Design review of an antibody Fv against a NIPSNAP family protein

The target is a NIPSNAP family protein from Rhodobacterales.

Target sequence: MLTCIIQYQIAHHKRAQFQTYARMWGEAIPRNGAELRGYFAPHEGSATLGYGIYDIPSLAEYEAYRARLAQDPLARAAFDLARDEQLLIREDRTFLHRIDRA

Starting Fv, numbered sequentially along each chain: VH: QVQLVQSGAEVKKPGSSVKVSCEASGVSLSNFHVSWVRQAPGQGLEWMGGIIPKFDYANYAQKFQGRVTITADGLTSTVYMELSRLRSEDTAVYFCARGGDISTKLLFVLDIWGQGTMVTVSA VL: DIQMTQSPSSLSASVGDRVTITCRASQSIGNALNWYQQKPGKAPSLLIFSASTLQSGVPSRFSGSGSGTDFTLTISSLQPEDFATYYCQQGKRKVLTFGQGTKVEIK

In silico complex, binder last:
């Protein structure tokens, strides 16, 4: 089981658009086979730092997941929203193993 | 059986605004894409914009950006299209149309259409 | 934006004729192509979606084909009720676009 952490730097004045983007992914991610842990917007500290976090069994499943997203009009609309609104300055995706507690 | 019922015909002066309603009978539009499409006399279909109320997601064709606003009521049984700074070229029939449920891959397939609302803009 | 070009703009045909209308997208849209029929004074109605799937209640004389950029609507044996204007529409991108329409008239 891998955890994908997406760190976003949200463009200035685009907090409302990020909320819409996150809500769309809240539907699209689970229906395409990843287990969404959540989307997180700035509350205190950084005004522009956000996160999307989900679990997926393996990188092979991640490739299959990406192929399914390519056929999902909601996922396409979310990608288009981010591009057309210049919503994200930066997006860093990291795949991690959970270290279990003893 | 779902019907989309639009508000009645309107006659407007140039420079004014119009707000057309589109009400779904007995169902919520929250989980659907709802488009607004207009047709000037003798012309083809022109997509203006659409909304997915559940996500508060609205987007507009470039031609109408800044003049059109599409909204939904709190219970999302009615969607509205408001077009501002009307010109004679805005004389057209305005249709609302429902796309597929957001849970499907048919989101932008317009399977149910309202009856149309004639908006006439004349001096 | 994805531009949709229909051909022809109009055609004349007799009852029983085979009619073919084409639609070309300015970039690939996979199978995200829908066809609508509109009669004078009426709202459009969905005819075919996902390039080739008939909407419920649509007669089997209608068929759609194509993928990518080139799509075709075919009416195998034209009936009196089929004289109407036909529109293609891409549903790949969030900014939906329609072809300019093809008017099918009695010869």

All structures and binding effects described here are computed, not measured.

Computationally, the mutant carrying heavy L107G binds less well than the starting design, which is the first reference. Heavy Leu107, in CDR-H3, rests against target Pro73 and Leu74, whereas glycine only grazes Pro73. Removing the side chain probably uncovers this small hydrophobic patch and may also loosen the loop. Leucine stays.

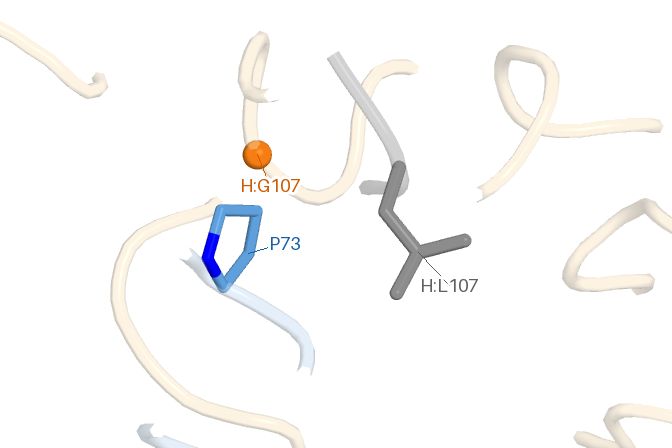
Heavy L107G near target Pro73, with the old binder laid onto the new pose, the old side chain in gray, the new residue in orange and the target in blue. These views use one predicted model apiece and draw its polar contacts as dashes; the text counts only contacts that most of the models share.

If heavy S103G were made, binding would probably be little changed. Serine and glycine at this CDR-H3 position both lie at the fringe of target Glu27 and Arg31. Heavy Thr104 gains a backbone hydrogen bond to target Arg31, while heavy Phe55 loses its contact with target Glu27. The serine hydroxyl appears to contribute little, and the reference stands.

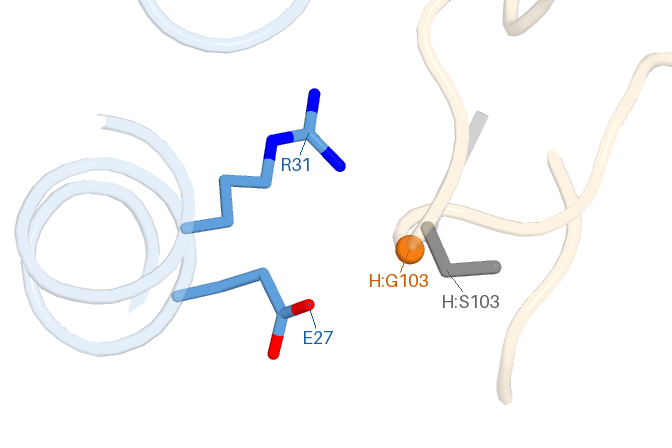
Heavy S103G beside target Glu27 and Arg31.

Predicted binding under heavy F108I is preserved. Heavy Phe108, in CDR-H3, lies against target Pro73, but isoleucine finds no lasting contact. Heavy Lys105 and Leu107 also come away from that proline, and heavy Tyr57 from target Thr20. The contacts do not explain why these losses are tolerated. The mutation is not carried forward.

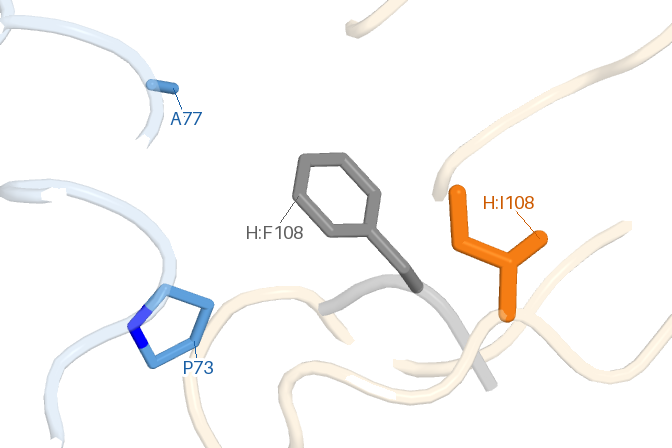
Heavy F108I with target Pro73 and Ala77.

The mutant carrying heavy F55Y compares unfavorably with the reference in computed binding. Heavy Phe55, in CDR-H2, sits among target Arg23, Met24, Glu27 and Leu74, and tyrosine keeps only Arg23 and Met24. Heavy Tyr57 also loses target Thr20, and heavy Leu107 loses target Leu74. The added hydroxyl needs room and a polar partner, and this partly hydrophobic site may offer neither in the right place. Phenylalanine stays.

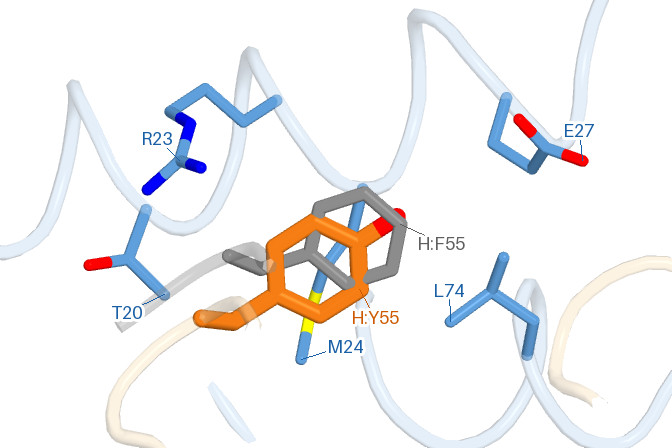
Heavy F55Y among target Thr20, Arg23, Met24, Glu27 and Leu74.

With heavy K54R, binding would probably stay about the same. Heavy Lys54, in CDR-H2, only just reaches target Glu27, while arginine forms a salt bridge with it. A charge pair must compete with water, which may be why the new bridge brings no clear gain. The reference keeps lysine.

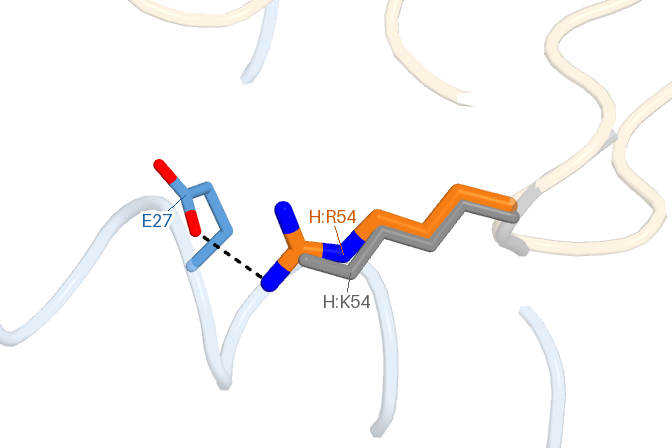
Heavy K54R next to target Glu27.

Modelled binding under heavy T104S is maintained. At this CDR-H3 position, threonine and serine alike make only glancing contact with target Arg31 and Pro73. Elsewhere, light Lys92 gains a backbone hydrogen bond to target Arg76, and heavy Lys105 comes off target Pro73. The threonine methyl group seems dispensable, but the mutation is not adopted.

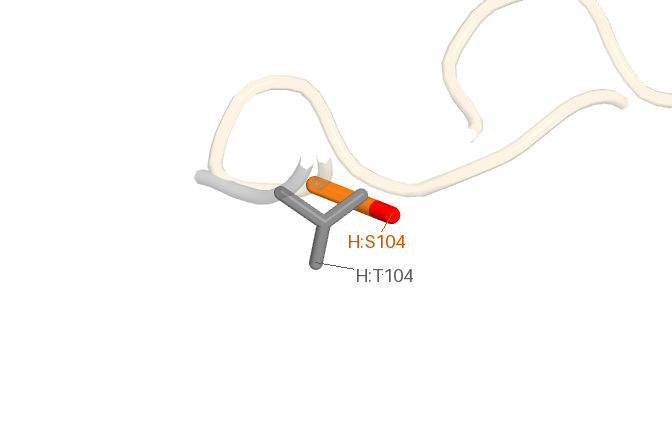
Heavy T104S, with no target residue close enough to be drawn.

Computationally, the heavy D56M mutant binds comparably to the reference. Heavy Asp56, in CDR-H2, brushes target Thr20, and methionine makes no consistent contact, while heavy Phe55 loses target Glu27. That an acid can give way to a hydrophobic side chain with so little effect suggests a peripheral position. Aspartate remains.

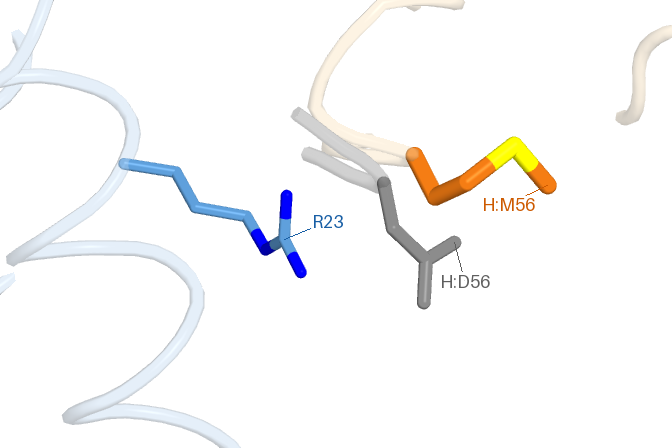
Heavy D56M near target Arg23.

If heavy I102R were made, binding would probably be compromised. Heavy Ile102, in CDR-H3, leans on target Glu27 and makes a backbone hydrogen bond to target Arg31. Arginine keeps both interactions and adds a salt bridge to Glu27, and light Lys92 gains a backbone hydrogen bond to target Arg76. However, heavy Leu107 loses target Leu74. That loss, or the cost of stripping water from a bulky charged group, may outweigh the new polar contacts. Isoleucine stays.

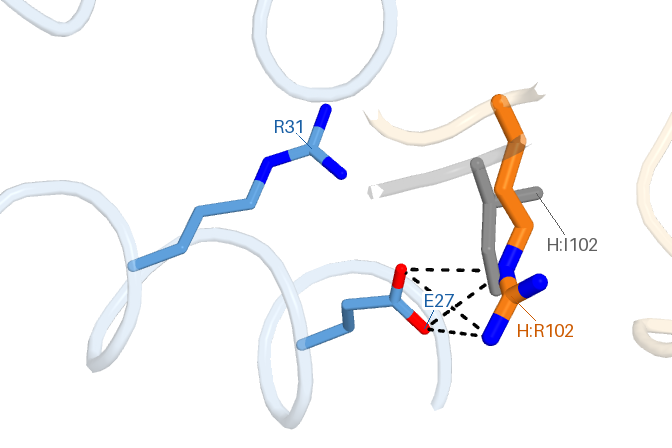
Heavy I102R with target Glu27 and Arg31.

Predicted binding under heavy L107I is improved. Isoleucine covers target Pro73 and Leu74 just as leucine does, and heavy Thr104 gains a backbone hydrogen bond to target Arg31. Branching closer to the backbone may settle CDR-H3 a little differently in this design. The hydrogen bond is unlikely to be the whole reason, since it also appears with heavy S103G without benefit. This mutant becomes the reference.

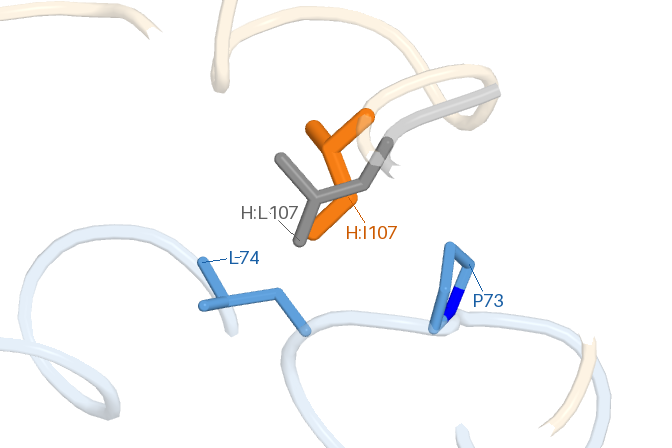
Heavy L107I against target Pro73 and Leu74.

The mutant adding light R93A is computed to bind about as well as the new reference. Light Arg93, in CDR-L3, forms a salt bridge with target Asp80 but also lies near the positive charge of target Arg83. Alanine gives up both and only skims Asp80. The attraction and repulsion may roughly cancel, so removing them together changes little. Arginine is retained.

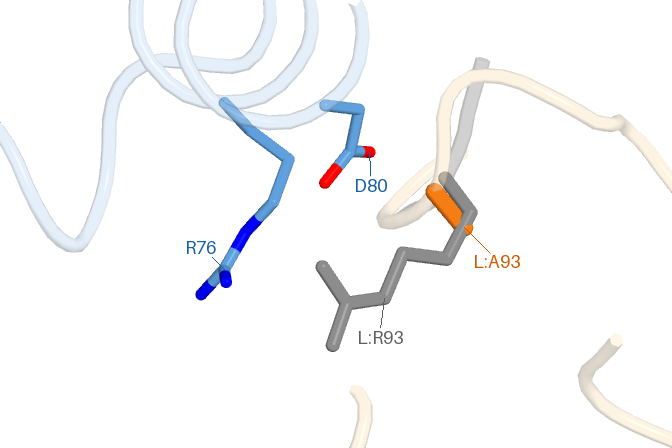
Light R93A beside target Arg76 and Asp80.

With heavy S103Y, binding would probably be weakened. Serine hardly engages target Glu27 and Arg31, whereas tyrosine presses against Glu27. Since glycine is tolerated here, size is the likely difficulty: a large ring may crowd the loop or screen the glutamate from water without pairing its charge. The reference keeps serine.

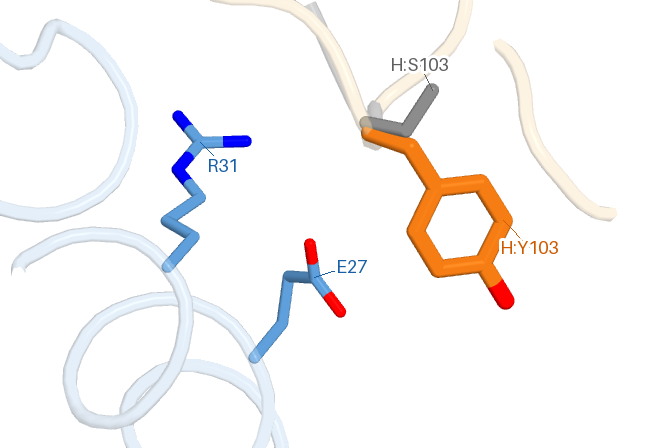
Heavy S103Y with target Glu27 and Arg31.

Modelled binding under light K94F is strengthened. Light Lys94, in CDR-L3, lies along target Ala77 and Asp80 and forms a salt bridge with target Asp84, while phenylalanine only grazes Ala77. Across the interface, heavy Lys54 gains a salt bridge to target Glu27 as heavy Phe55 loses contact with it. A nonpolar ring may suit the helix surface around target Ala77 and Leu81 better than a charge does, but the contacts in this mutant do not account for the gain. Light K94F joins heavy L107I in the reference.

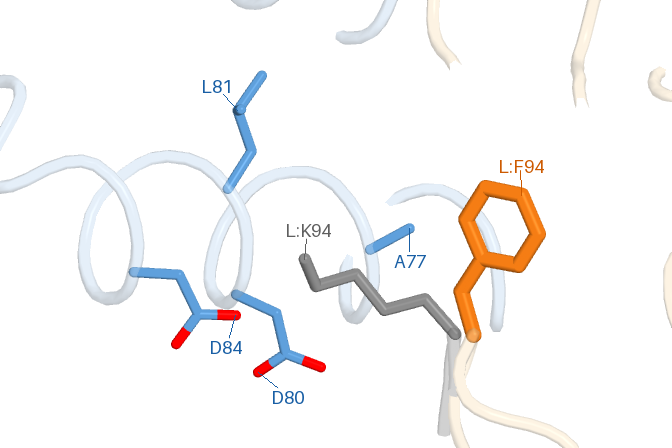
Light K94F with target Ala77, Asp80, Leu81 and Asp84.

Computationally, the mutant adding light K92Y binds more favorably than the reference. Light Lys92, also in CDR-L3, has only marginal contact with target Ala70 and Arg76. Tyrosine lies against Arg76 and makes a backbone hydrogen bond to it. Light Arg93 leaves that same arginine, losing a contact but also a close pairing of like charges, and the bridge from heavy Lys54 to target Glu27 lapses. The gain plausibly comes from giving target Arg76 an aromatic neighbor in place of positive ones. The mutation is carried forward.

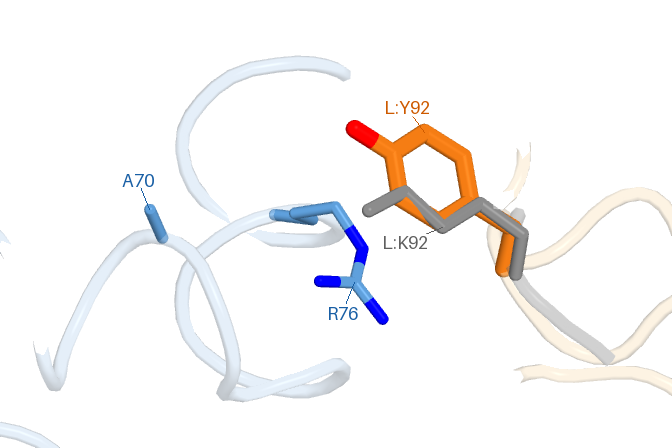
Light K92Y near target Ala70 and Arg76.

If heavy Y57I were made, binding would probably be largely unaffected. Heavy Tyr57, in CDR-H2, spans target Thr20, Met24 and Leu81. Isoleucine keeps the hydrophobic Met24 and Leu81 and lets go of Thr20, which suggests that neither the ring nor its hydroxyl is essential. The reference is unchanged.

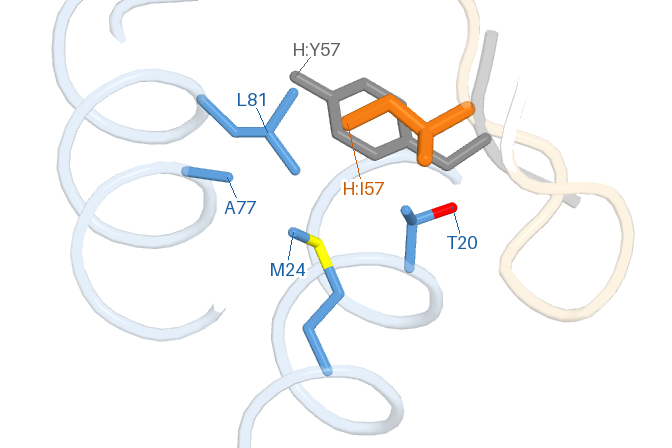
Heavy Y57I with target Thr20, Met24, Ala77 and Leu81.

Predicted binding under heavy Y57A is enhanced. Of the tyrosine's partners, alanine keeps only target Met24. However, heavy Phe108 and light Phe94 now both settle onto target Ala77, and heavy Lys54 regains its salt bridge with target Glu27. A small residue here seems to let the surrounding loops seat more closely, which the bulkier tyrosine and isoleucine may prevent. This mutant becomes the reference.

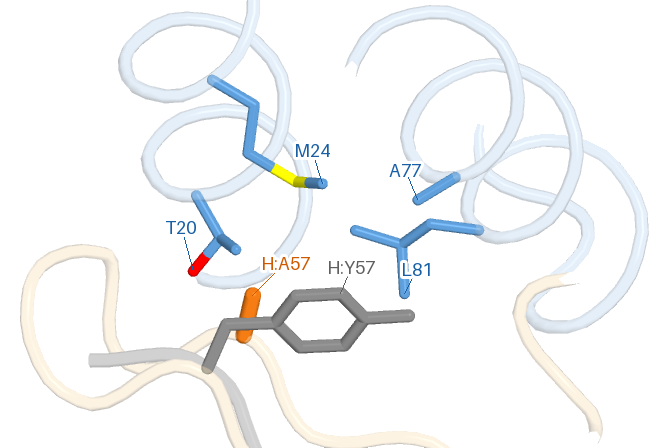
Heavy Y57A with target Thr20, Met24, Ala77 and Leu81.

The mutant carrying heavy I107L, a return to the starting residue, is computed to bind on a par with the reference. Leucine covers the same target Pro73 and Leu74, while heavy Asn59 gains contact with target Leu81 and light Arg93 fits more closely against target Asp80. The earlier advantage of isoleucine therefore seems to depend on the surrounding sequence. Isoleucine is kept.

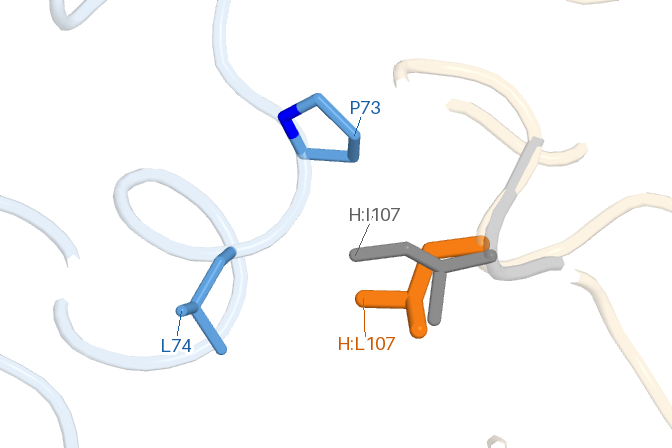
Heavy I107L against target Pro73 and Leu74.

The best design overall carries heavy Y57A + L107I and light K92Y + K94F. It is predicted to bind far better than the starting design, and its interface is modelled with confidence.

Final sequence: VH: QVQLVQSGAEVKKPGSSVKVSCEASGVSLSNFHVSWVRQAPGQGLEWMGGIIPKFDAANYAQKFQGRVTITADGLTSTVYMELSRLRSEDTAVYFCARGGDISTKLIFVLDIWGQGTMVTVSA VL: DIQMTQSPSSLSASVGDRVTITCRASQSIGNALNWYQQKPGKAPSLLIFSASTLQSGVPSRFSGSGSGTDFTLTISSLQPEDFATYYCQQGYRFVLTFGQGTKVEIK

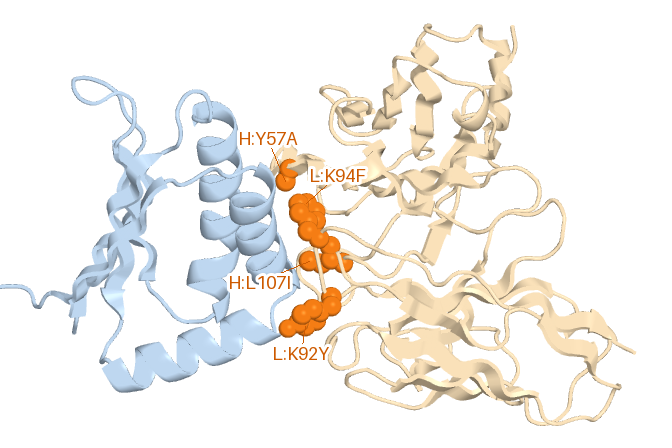
The whole final complex, with the target in pale blue, the binder in pale orange and the side chains that differ from the start as orange spheres.

The predictions favor a binder that covers the hydrophobic helical surface formed by target Met24, Pro73, Leu74, Ala77 and Leu81. In CDR-H2, heavy Phe55 reaches target Arg23, Met24, Glu27 and Leu74 and makes a backbone hydrogen bond to target Thr20. Beside it, a side chain as small as heavy Ala57 is preferred over target Met24. In CDR-H3, heavy position 107 calls for a branched hydrophobic residue, isoleucine or leucine, on target Pro73 and Leu74. Heavy Lys105 and Phe108 share that proline, although Phe108 can give way to isoleucine in the starting design.

In CDR-L3, the predictions favor aromatic residues over the starting lysines. Light Tyr92 lies against target Arg76, and in the final model light Phe94 covers target Ala77, Asp80 and Leu81, each also making a backbone hydrogen bond. Other polar contacts complete the interface: heavy Lys54 with target Glu27, heavy Asn59 with target Asp84, light Arg93 with target Asp80, and a backbone hydrogen bond between heavy Ile102 and target Arg31.

The predictions disfavor tyrosine at heavy 55 or 103, arginine at heavy 102 and glycine at heavy 107. They also give little reason to pursue salt bridges for their own sake, since arginines that pair with target Glu27 bring no gain, and the bridges to target Asp80 and Asp84 can each be given up. What they favor most is a close nonpolar and aromatic fit, with less positive charge near target Arg76 and enough room for the loops to seat together.